Replacements in a minibinder against an Acinetobacter rudis surface-adhesin E-like protein

The target is a surface-adhesin protein E-like domain-containing protein from Acinetobacter rudis, and the sequence used may be just one domain of it. Its site spans a helical face rich in aromatic and charged side chains, a neighboring set of strands, and the loops beside them.

Target sequence: MLKKVIVATILTLSTVASADAYRREFEYYMRLDTQDREKYTAFLLSLDWYNVLEKNHGDFIYQMNLSKVGKINLDGITKVWVKSIFQEASDLQVYTEHDYALELYQYDCDKKNFILLQSKIYKLGGRVNKNINAPRLVWTPIIDGSDDEKIFQAACFYAAIQSI

Starting binder, 87 residues: MSEEEKEVFEYAEYKVGLAISNFKYNVLMGVAEVLAEAEDNPEMTNEDVLDKIKDVIETELEGLVAMLDFIYDVVKFELEEIEEEES

Co-folded model of the target and the binder:
């Protein structure tokens, strides 16, 4: 039952060209025998702060701590930290070049919704912290074709491989 | 080249781009962290700093190669599936 729910969730997430990436990887992963699957599980879950989305030719990069994506619970929910890296600075922006934010997202992989739980901002190297009041406890739909969808699909894929 | 094959190569382009970008930015961040540590720790020699920077680069390079190998395996699998369906 859990395997069928995870597989159905992954298959229903596959809707747009480049957004198909994690569906393709999941399908390959599920075709492996047990030994090879365990090898790729170890590799994929060793990827700490790995790029899951890049915008504006690298001006904005989003990373996920893939070893710490939560297992999907019985309600289809997982939690993940997302690091947003800002490669461009301006005199009028809060961020300087290479600043980053850490944000804790909760995803419903079945309903395609999210909640932002925490948001924190840092300088490169982690020396300066700046807390931004960002947590909201409201489920927000993930829009098809959006950047939020790409991050969502990565989170749900890595949560799925942890739960198998 | 069929439409399905084009989509597989679009996947590859997207994922390879993410992998290369990941290498660049994680090396940048890792080096910055080593330099920040050195600023706070007067017992770190210049040799210690260089050794840690080398470790950052080597670790991220190993991750890049492993991810490219995984992407290659996915592409190979997808292209073989397409070829079987066309035969």
């Amino acid at each position: 039952m859990l395997k069928k729910v995870i597989v159905a969730t992954i298959l229903t997430l596959s809707t747009v060209a480049s957004a198909d990436a994690y569906r393709r990887e999941f399908e390959y992963y599920m075709r492996l025998d047990t030994q090879d699957r365990e090898k790729y599980t170890a590799f994929l879950l060793s990827l700490d702060w790995y790029n899951v989305l890049e915008k504006n030719h690298g001006d904005f990069i989003y990373q996920m701590n893939l070893s710490k994506v939560g297992k999907i619970n019985l309600d289809g929910i997982t939690k993940v930290w997302v690091k947003s890296i800002f490669q461009e600075a301006s005199d009028l922006q809060v961020y300087t070049e290479h600043d980053y934010a850490l944000e804790l997202y909760q995803y419903d992989c079945d309903k395609k919704n999210f909640i932002l739980l925490q948001s924190k901002i840092y300088k490169l190297g982690g020396r300066v912290n700046k807390n931004i009041n960002a947590p909201r406890l409201v489920w927000t739909p993930i829009i098809d074709g959006s950047d939020d969808e790409k991050i969502f699909q990565a989170a749900c894929f890595y949560a799925a491989i942890q739960s198998i | 080249m069929s439409e399905e094959e084009k989509e597989v190569f679009e996947y590859a382009e997207y994922k390879v781009g993410l992998a290369i970008s990941n290498f660049k930015y994680n090396v940048l961040m890792g080096v910055a962290e080593v330099l920040a540590e050195a600023e706070d720790n007067p017992e770190m020699t210049n040799e210690d700093v260089l050794d840690k920077i080398k470790d950052v680069i080597e670790t991220e390079l190993e991750g890049l190669v492993a991810m490219l190998d995984f992407i290659y395996d996915v592409v190979k699998f997808e292209l073989e599936e397409i070829e079987e369906e066309e035969s």

The binder meets this site with two helices. Helix 1 runs from target Arg24 and Glu25 across the strands to the loop carrying Leu124 and Arg127, while helix 2 lies against target Tyr28, Arg31, Tyr40 and Phe43. All structures here are modeled, so every effect on binding is a prediction rather than a measurement. Each candidate is built on the current lead and compared with it, beginning with the starting binder.

1. Leucine in place of Phe70, on binder helix 2, is inferior by the score. The phenyl ring rests against target Glu25, Tyr28, Tyr40 and Leu44, whereas the leucine candidate cannot be placed reliably. A smaller, aliphatic side chain may fill this aromatic patch poorly. Phe70 stays.

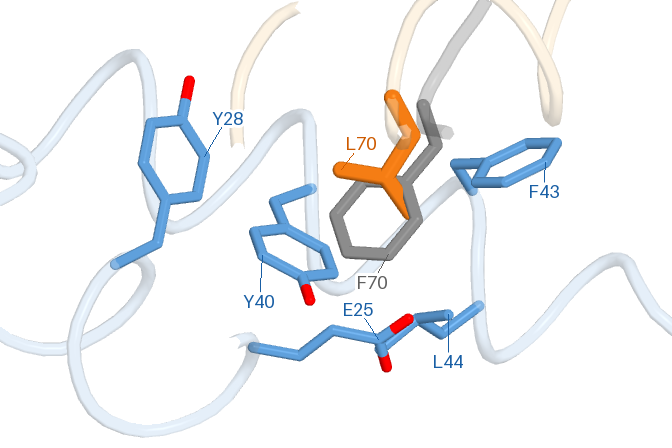
Leucine (orange) in place of binder Phe70 (gray), with target Glu25, Tyr28, Tyr40, Phe43 and Leu44 in blue. Here and below, any dashes link polar atoms that lie close in one sampled model; the text goes by what most predictions agree on, which may be fewer bonds.

2. With tryptophan in place of Asp73 on binder helix 2, the candidate is inferior by the score. Aspartate lies against target Tyr28 and hydrogen bonds to Tyr40. The tryptophan model has no dependable pose, possibly because an indole is too bulky here, and the current lead stands.

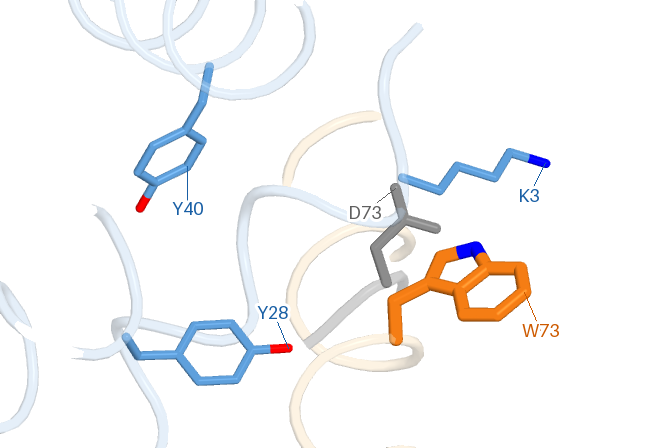
Tryptophan in place of binder Asp73, with target Lys3, Tyr28 and Tyr40.

3. Isoleucine in place of Tyr25, on binder helix 1, is far superior by the score. Tyrosine contacts target Ile61, while isoleucine also reaches Ile85 and Gln87, suggesting that a branched hydrocarbon fits these strands better than a phenol. Binder Ser21 also gains a hydrogen bond to target Asn51, although some packing against target Val52 and Glu25 is lost. This candidate becomes the current lead.

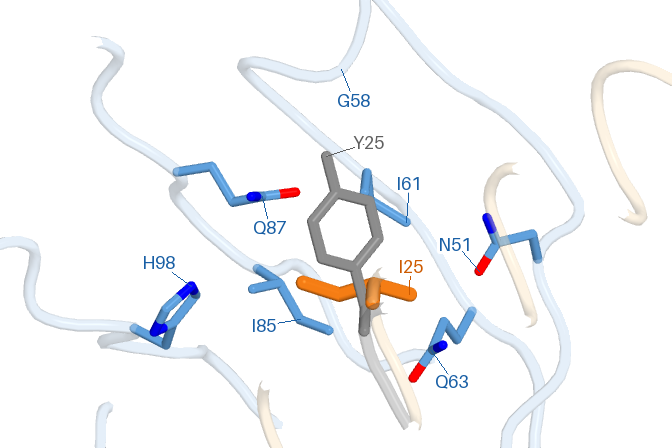
Isoleucine in place of binder Tyr25, with target residues including Asn51, Ile61, Ile85 and Gln87.

4. This candidate has methionine in place of Lys15 and glutamine in place of Asn22 on binder helix 1, with alanine in place of Phe70 and lysine in place of Phe77 on helix 2. It is far inferior by the score and is dropped. In the current lead, Lys15 forms a salt bridge with target Glu25, Asn22 bonds to the backbone of target Asn51, and both phenylalanines lie against target Tyr28. No trustworthy pose remains, and the loss cannot be assigned to any one replacement.

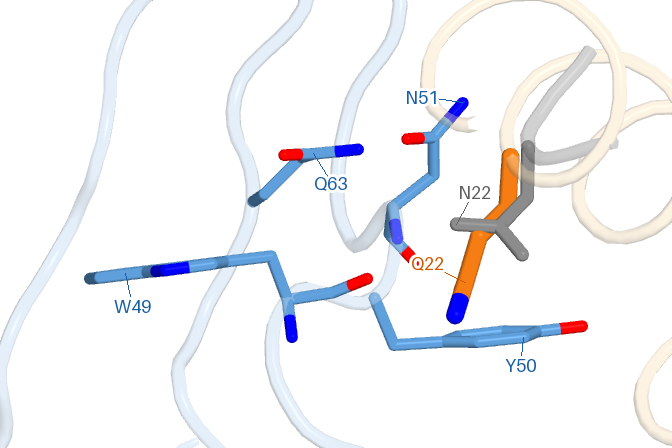
Glutamine in place of binder Asn22, overlaid on the earlier design's pose, with target Trp49, Tyr50, Asn51 and Gln63.

5. Phenylalanine in place of Tyr14, on binder helix 1, is inferior by the score. Without its hydroxyl, the ring keeps target Ala21 but loses Ala17 and Ser18. Elsewhere, binder Phe70 leaves target Tyr28, while binder Glu78 gains a salt bridge to target Arg31. The polar tip may help seat the ring, and Tyr14 is retained.

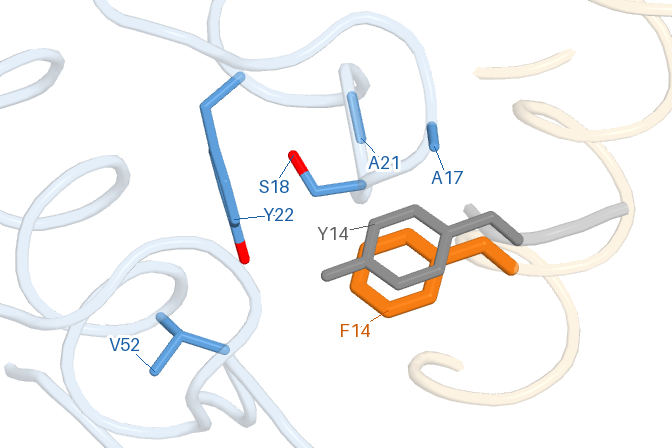
Phenylalanine in place of binder Tyr14, with target Ala17, Ser18, Ala21, Tyr22 and Val52.

6. Putting glutamine in place of Glu7 on binder helix 1 gives a candidate that is inferior by the score. Glutamate forms a salt bridge with target Arg24, which the neutral amide only grazes. Since the two are similar in size, the lost negative charge is the likely cause. Glu7 stays.

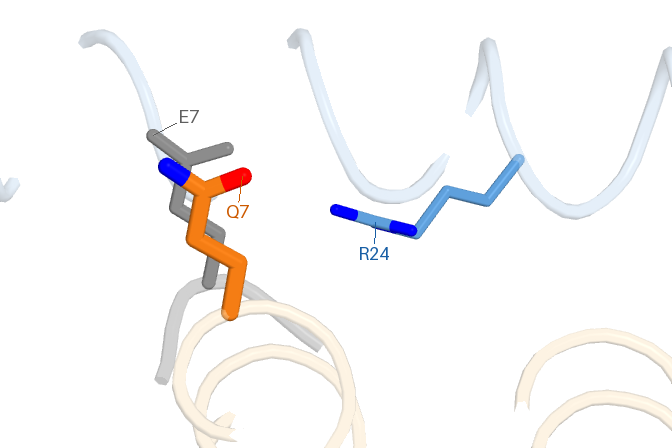
Glutamine in place of binder Glu7, with target Arg24.

7. Serine in place of Ala19, asparagine in place of Ser21 and valine in place of Ile25 on binder helix 1 come with leucine in place of Phe77 on helix 2. Together they are far inferior by the score. Binder Ser19 adds a hydrogen bond to target Tyr50, and Leu77 still meets target Tyr28 and Arg31. However, binder Asn21 lacks serine's bonds to target Asn51 and Glu54, and the shorter Val25 loses target Ile85 and Gln87. Either loss could matter, but neither is isolated. Nothing is carried forward.

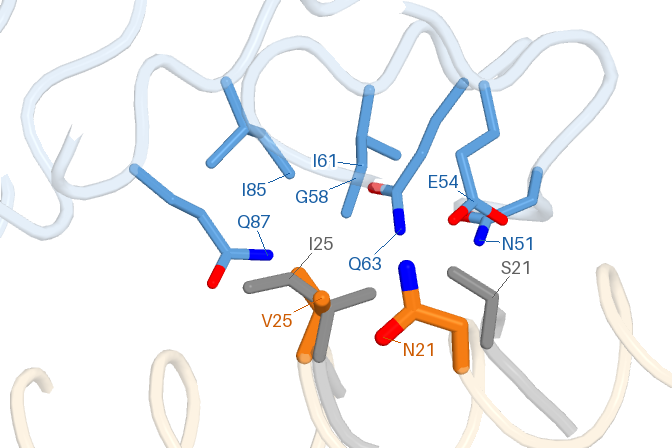
Valine in place of binder Ile25 and asparagine in place of Ser21, with target residues including Asn51, Glu54, Ile61, Ile85 and Gln87.

8. The candidate carries histidine in place of Lys15 on binder helix 1, plus tryptophan in place of Phe70, valine in place of Asp73 and tryptophan in place of Glu81 on helix 2. By the score it is far inferior. The binder shifts, and its positions 15 and 81 lose their salt bridges to target Glu25 and Arg31. Binder Trp70 lies on target Tyr40 and Phe43, Val73 finds no consistent partner, and Tyr11 loses its bond to target Glu25. The individual effects cannot be separated, and the current lead stands.

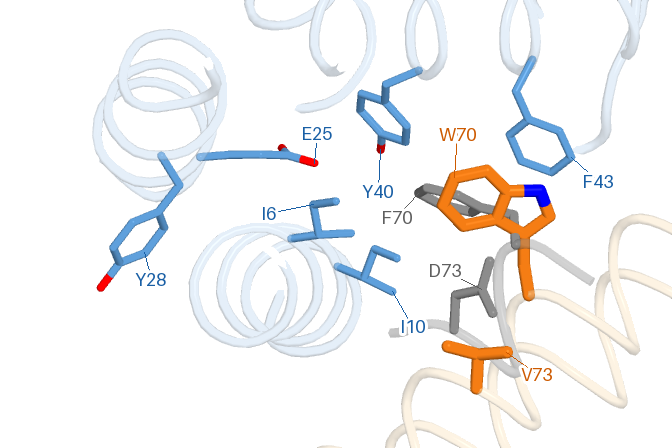
Tryptophan in place of binder Phe70 and valine in place of Asp73, with target residues including Glu25, Tyr28, Tyr40 and Phe43.

9. Tryptophan in place of Tyr11, on binder helix 1, is superior by the score. The indole stays against target Arg24 and Glu25 but gives up Ala21 and the hydrogen bond to Glu25. Binder Glu7 loses its salt bridge and Tyr14 some packing, while helix 2 gains contacts with target Arg24, Glu27 and Leu44. A broader ring over the carbon portions of the charged side chains may outweigh the lost polar bonds. Trp11 joins the current lead.

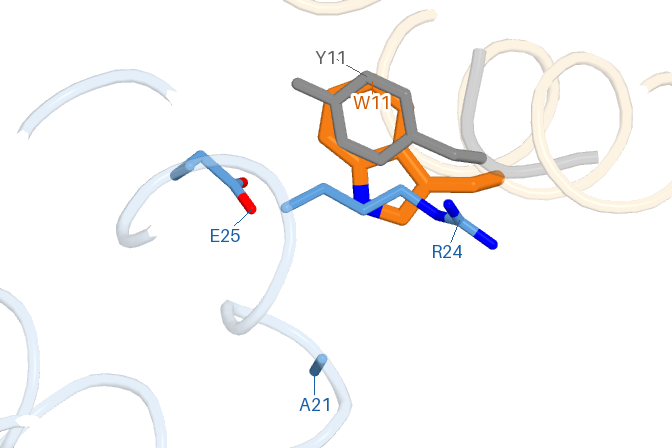
Tryptophan in place of binder Tyr11, with target Ala21, Arg24 and Glu25.

10. With isoleucine in place of Asp73 on binder helix 2, the candidate is about level by the score. The contact with target Tyr28 and the bond to Tyr40 give way to a light brush with Leu32 and Asp36. Packing gained along binder helix 1 may offset that lost at Met67 and Phe70. The aspartate's hydrogen bond appears dispensable, but the replacement is not adopted.

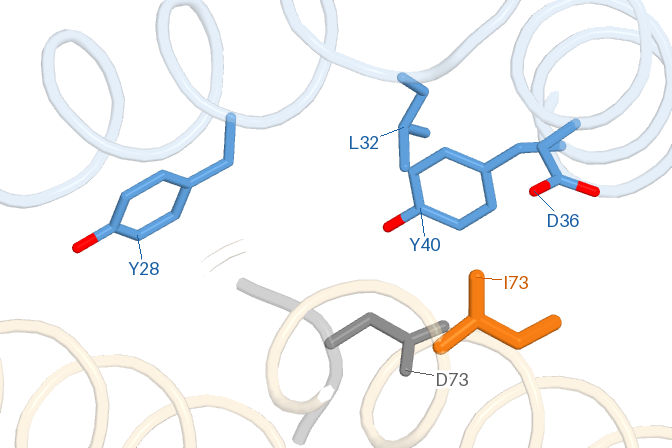
Isoleucine in place of binder Asp73, with target Tyr28, Leu32, Asp36 and Tyr40.

11. Threonine in place of Asn22 and histidine in place of Met29 on binder helix 1 accompany glutamine in place of Gly63 and methionine in place of Ala66 on helix 2. The combination is superior by the score. Binder Thr22 keeps the bond to the backbone of target Asn51 and also bonds to its side chain, while losing the bond to target Gln63. Binder His29 preserves packing against target Tyr100 and Leu124, adds Ile85, and hydrogen bonds to Lys83 and His98. Binder Gln63 reaches target Leu47, and Met66 covers target Phe43, as alanine does. Some contacts lapse, including binder Ile25 with target Ile85. Better polar pairing and longer side chains may both help, but no single replacement can be credited. All four enter the current lead.

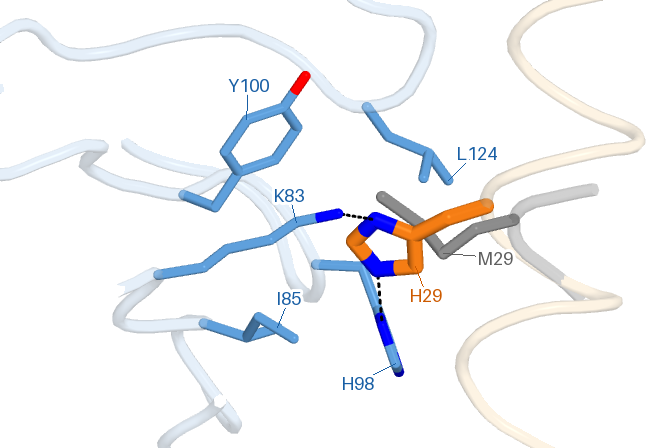
Histidine in place of binder Met29, with target Lys83, Ile85, His98, Tyr100 and Leu124.

12. Histidine in place of Leu18, on binder helix 1, is far inferior by the score. Leucine nestles among target Asn51, Leu53 and Glu54, whereas histidine meets target Tyr62 and Phe86 in a different pose. This suggests that a nonpolar side chain here helps hold the helix in register. Leu18 stays.

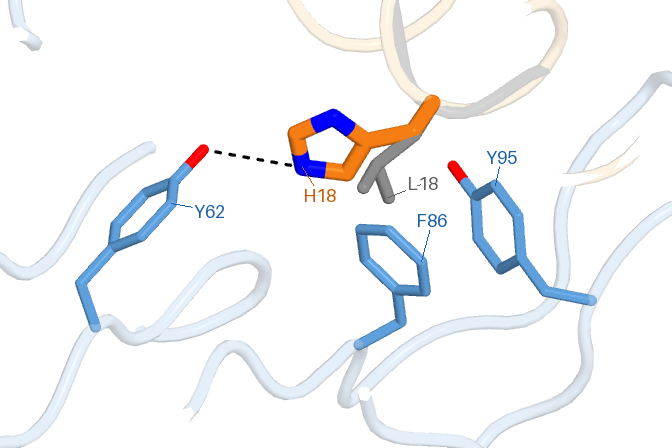
Histidine in place of binder Leu18, with the earlier binder overlaid on the candidate's pose beside target Tyr62, Phe86 and Tyr95.

13. Alanine in place of Ser21 on binder helix 1 leaves the candidate far inferior by the score. Serine only skims target Asn51 and Glu54 in the current lead, yet the alanine candidate docks differently, with this residue against target Phe60 and Phe86. Serine's faint contacts do not explain so large an effect. Ser21 is kept.

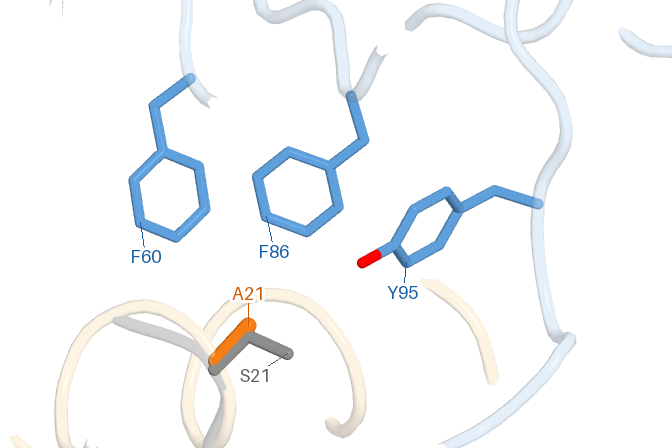
Alanine in place of binder Ser21, with the earlier binder overlaid on the candidate's pose beside target Phe60, Phe86 and Tyr95.

14. The candidate with arginine in place of Glu33, on binder helix 1, is far inferior by the score. Glutamate sits against target Gly125, and with arginine the model settles on no reliable arrangement. A positive charge may be unwelcome beside the loop bearing target Arg127. Glu33 remains.

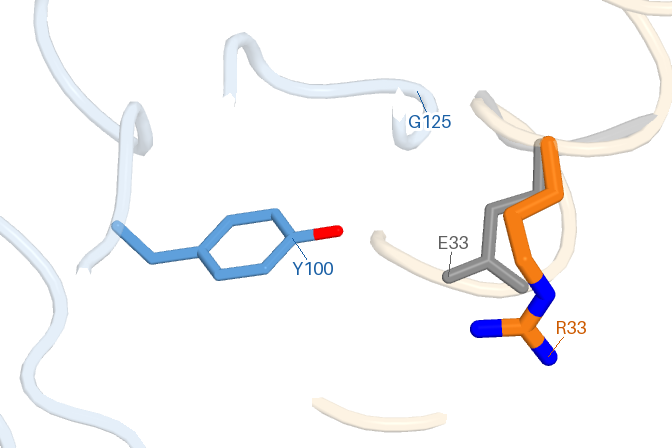
Arginine in place of binder Glu33, overlaid on the earlier design's pose, with target Tyr100 and Gly125.

15. Phenylalanine in place of Met67, on binder helix 2, is inferior by the score. Both side chains contact target Phe43 and Tyr50, but the ring trades Tyr40 for Leu47, and binder Tyr14 loses target Ala21. Flexible methionine may fit between the target's aromatics more easily, and it is retained.

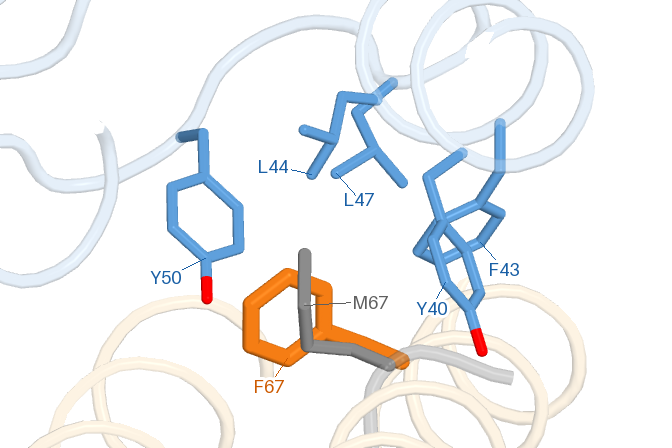
Phenylalanine in place of binder Met67, with target Tyr40, Phe43, Leu44, Leu47 and Tyr50.

16. With methionine in place of Glu7 on binder helix 1, the candidate is far inferior by the score. A backbone hydrogen bond links Glu7 to target Arg24, whereas methionine lies against target Asn129 and Lys130 in a shifted pose. Binder His29 and Glu39 also lose their polar links to target Lys83 and Arg127. A hydrophobic residue here may encourage a competing placement. The current lead is unchanged.

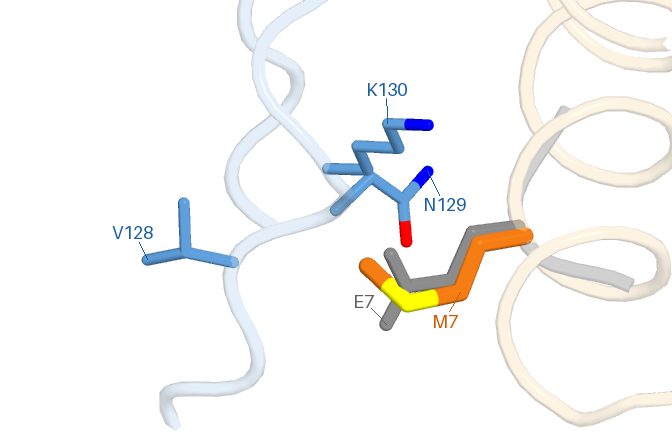
Methionine in place of binder Glu7, with the earlier binder overlaid on the candidate's pose beside target Val128, Asn129 and Lys130.

17. Leucine in place of Met66, on binder helix 2, is roughly equivalent by the score. Either residue rests on target Phe43, which seems to accept both nonpolar shapes. Binder Glu7 regains its salt bridge to target Arg24 without a net benefit, and Met66 stays.

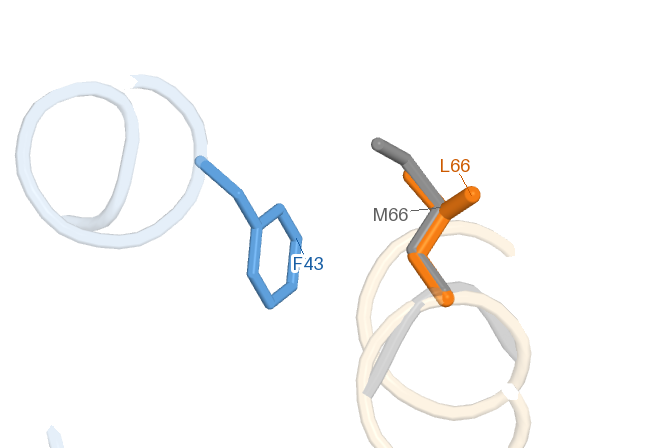
Leucine in place of binder Met66, with target Phe43.

18. Binder helix 1 receives arginine in place of Glu7, alanine in place of Ser21, tyrosine in place of Ile25 and phenylalanine in place of Leu28. The candidate is inferior by the score. Arg7 hardly engages the like-charged target Arg24, and Ala21 stays loosely beside target Asn51 and Glu54. Binder Tyr25 adds a hydrogen bond to target Gln87 and Phe28 reaches target Leu124, but binder His29 loses its bond to target Lys83 and its contact with Ile85. The larger rings may displace that histidine, though no cause is isolated. None of these replacements is kept.

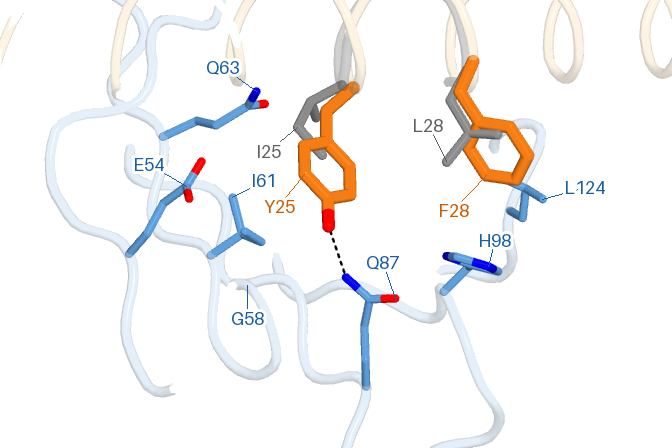
Tyrosine in place of binder Ile25 and phenylalanine in place of Leu28, with target residues including Ile61, Gln87, His98 and Leu124.

The best design overall is candidate 11, which carries Trp11, Thr22, Ile25, His29, Gln63 and Met66. It is far superior to the starting binder by the score, and its interface is predicted with confidence.

Final binder: MSEEEKEVFEWAEYKVGLAISTFKINVLHGVAEVLAEAEDNPEMTNEDVLDKIKDVIETELEQLVMMLDFIYDVVKFELEEIEEEES

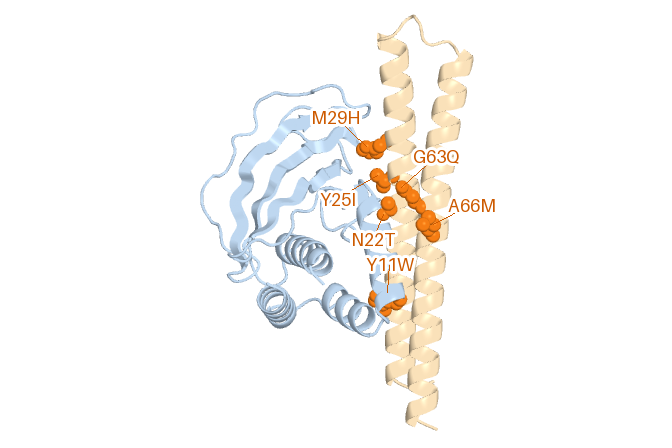
The whole final complex, with the target pale blue, the binder pale orange and the side chains that differ from the start as orange spheres.

Along the target's strands, the predictions favor aliphatic packing interspersed with compact polar groups. That means binder Leu18 against target Leu53, and isoleucine rather than tyrosine at binder position 25 against target Ile61, the largest gain from a single replacement. Serine is preferred at binder position 21, for reasons the contacts leave unclear. Binder Thr22 bonds to target Asn51 and His29 to target Lys83 and His98, though both are supported only as part of a group.

On the target's helical face, the predictions favor aromatic binder residues: tryptophan at 11 over target Arg24 and Glu25, tyrosine at 14 by target Ala21, and phenylalanine at 70 against target Tyr40. Near target Phe43, binder position 67 prefers methionine to phenylalanine, while 66 accepts methionine or leucine. Glutamate is favored at binder positions 7 and 33, near target Arg24 and the Arg127 loop respectively.

For predicted binding, the changes to avoid are removing or reversing those negative charges, a polar ring at binder position 18, loss of the hydroxyl at 14 or 21, a smaller aliphatic residue at 70, and tryptophan at 73, where isoleucine is tolerated. The largest setbacks mostly coincide with a moved or uncertain pose, so the predictions favor replacements that refine the fit while both binder helices stay seated.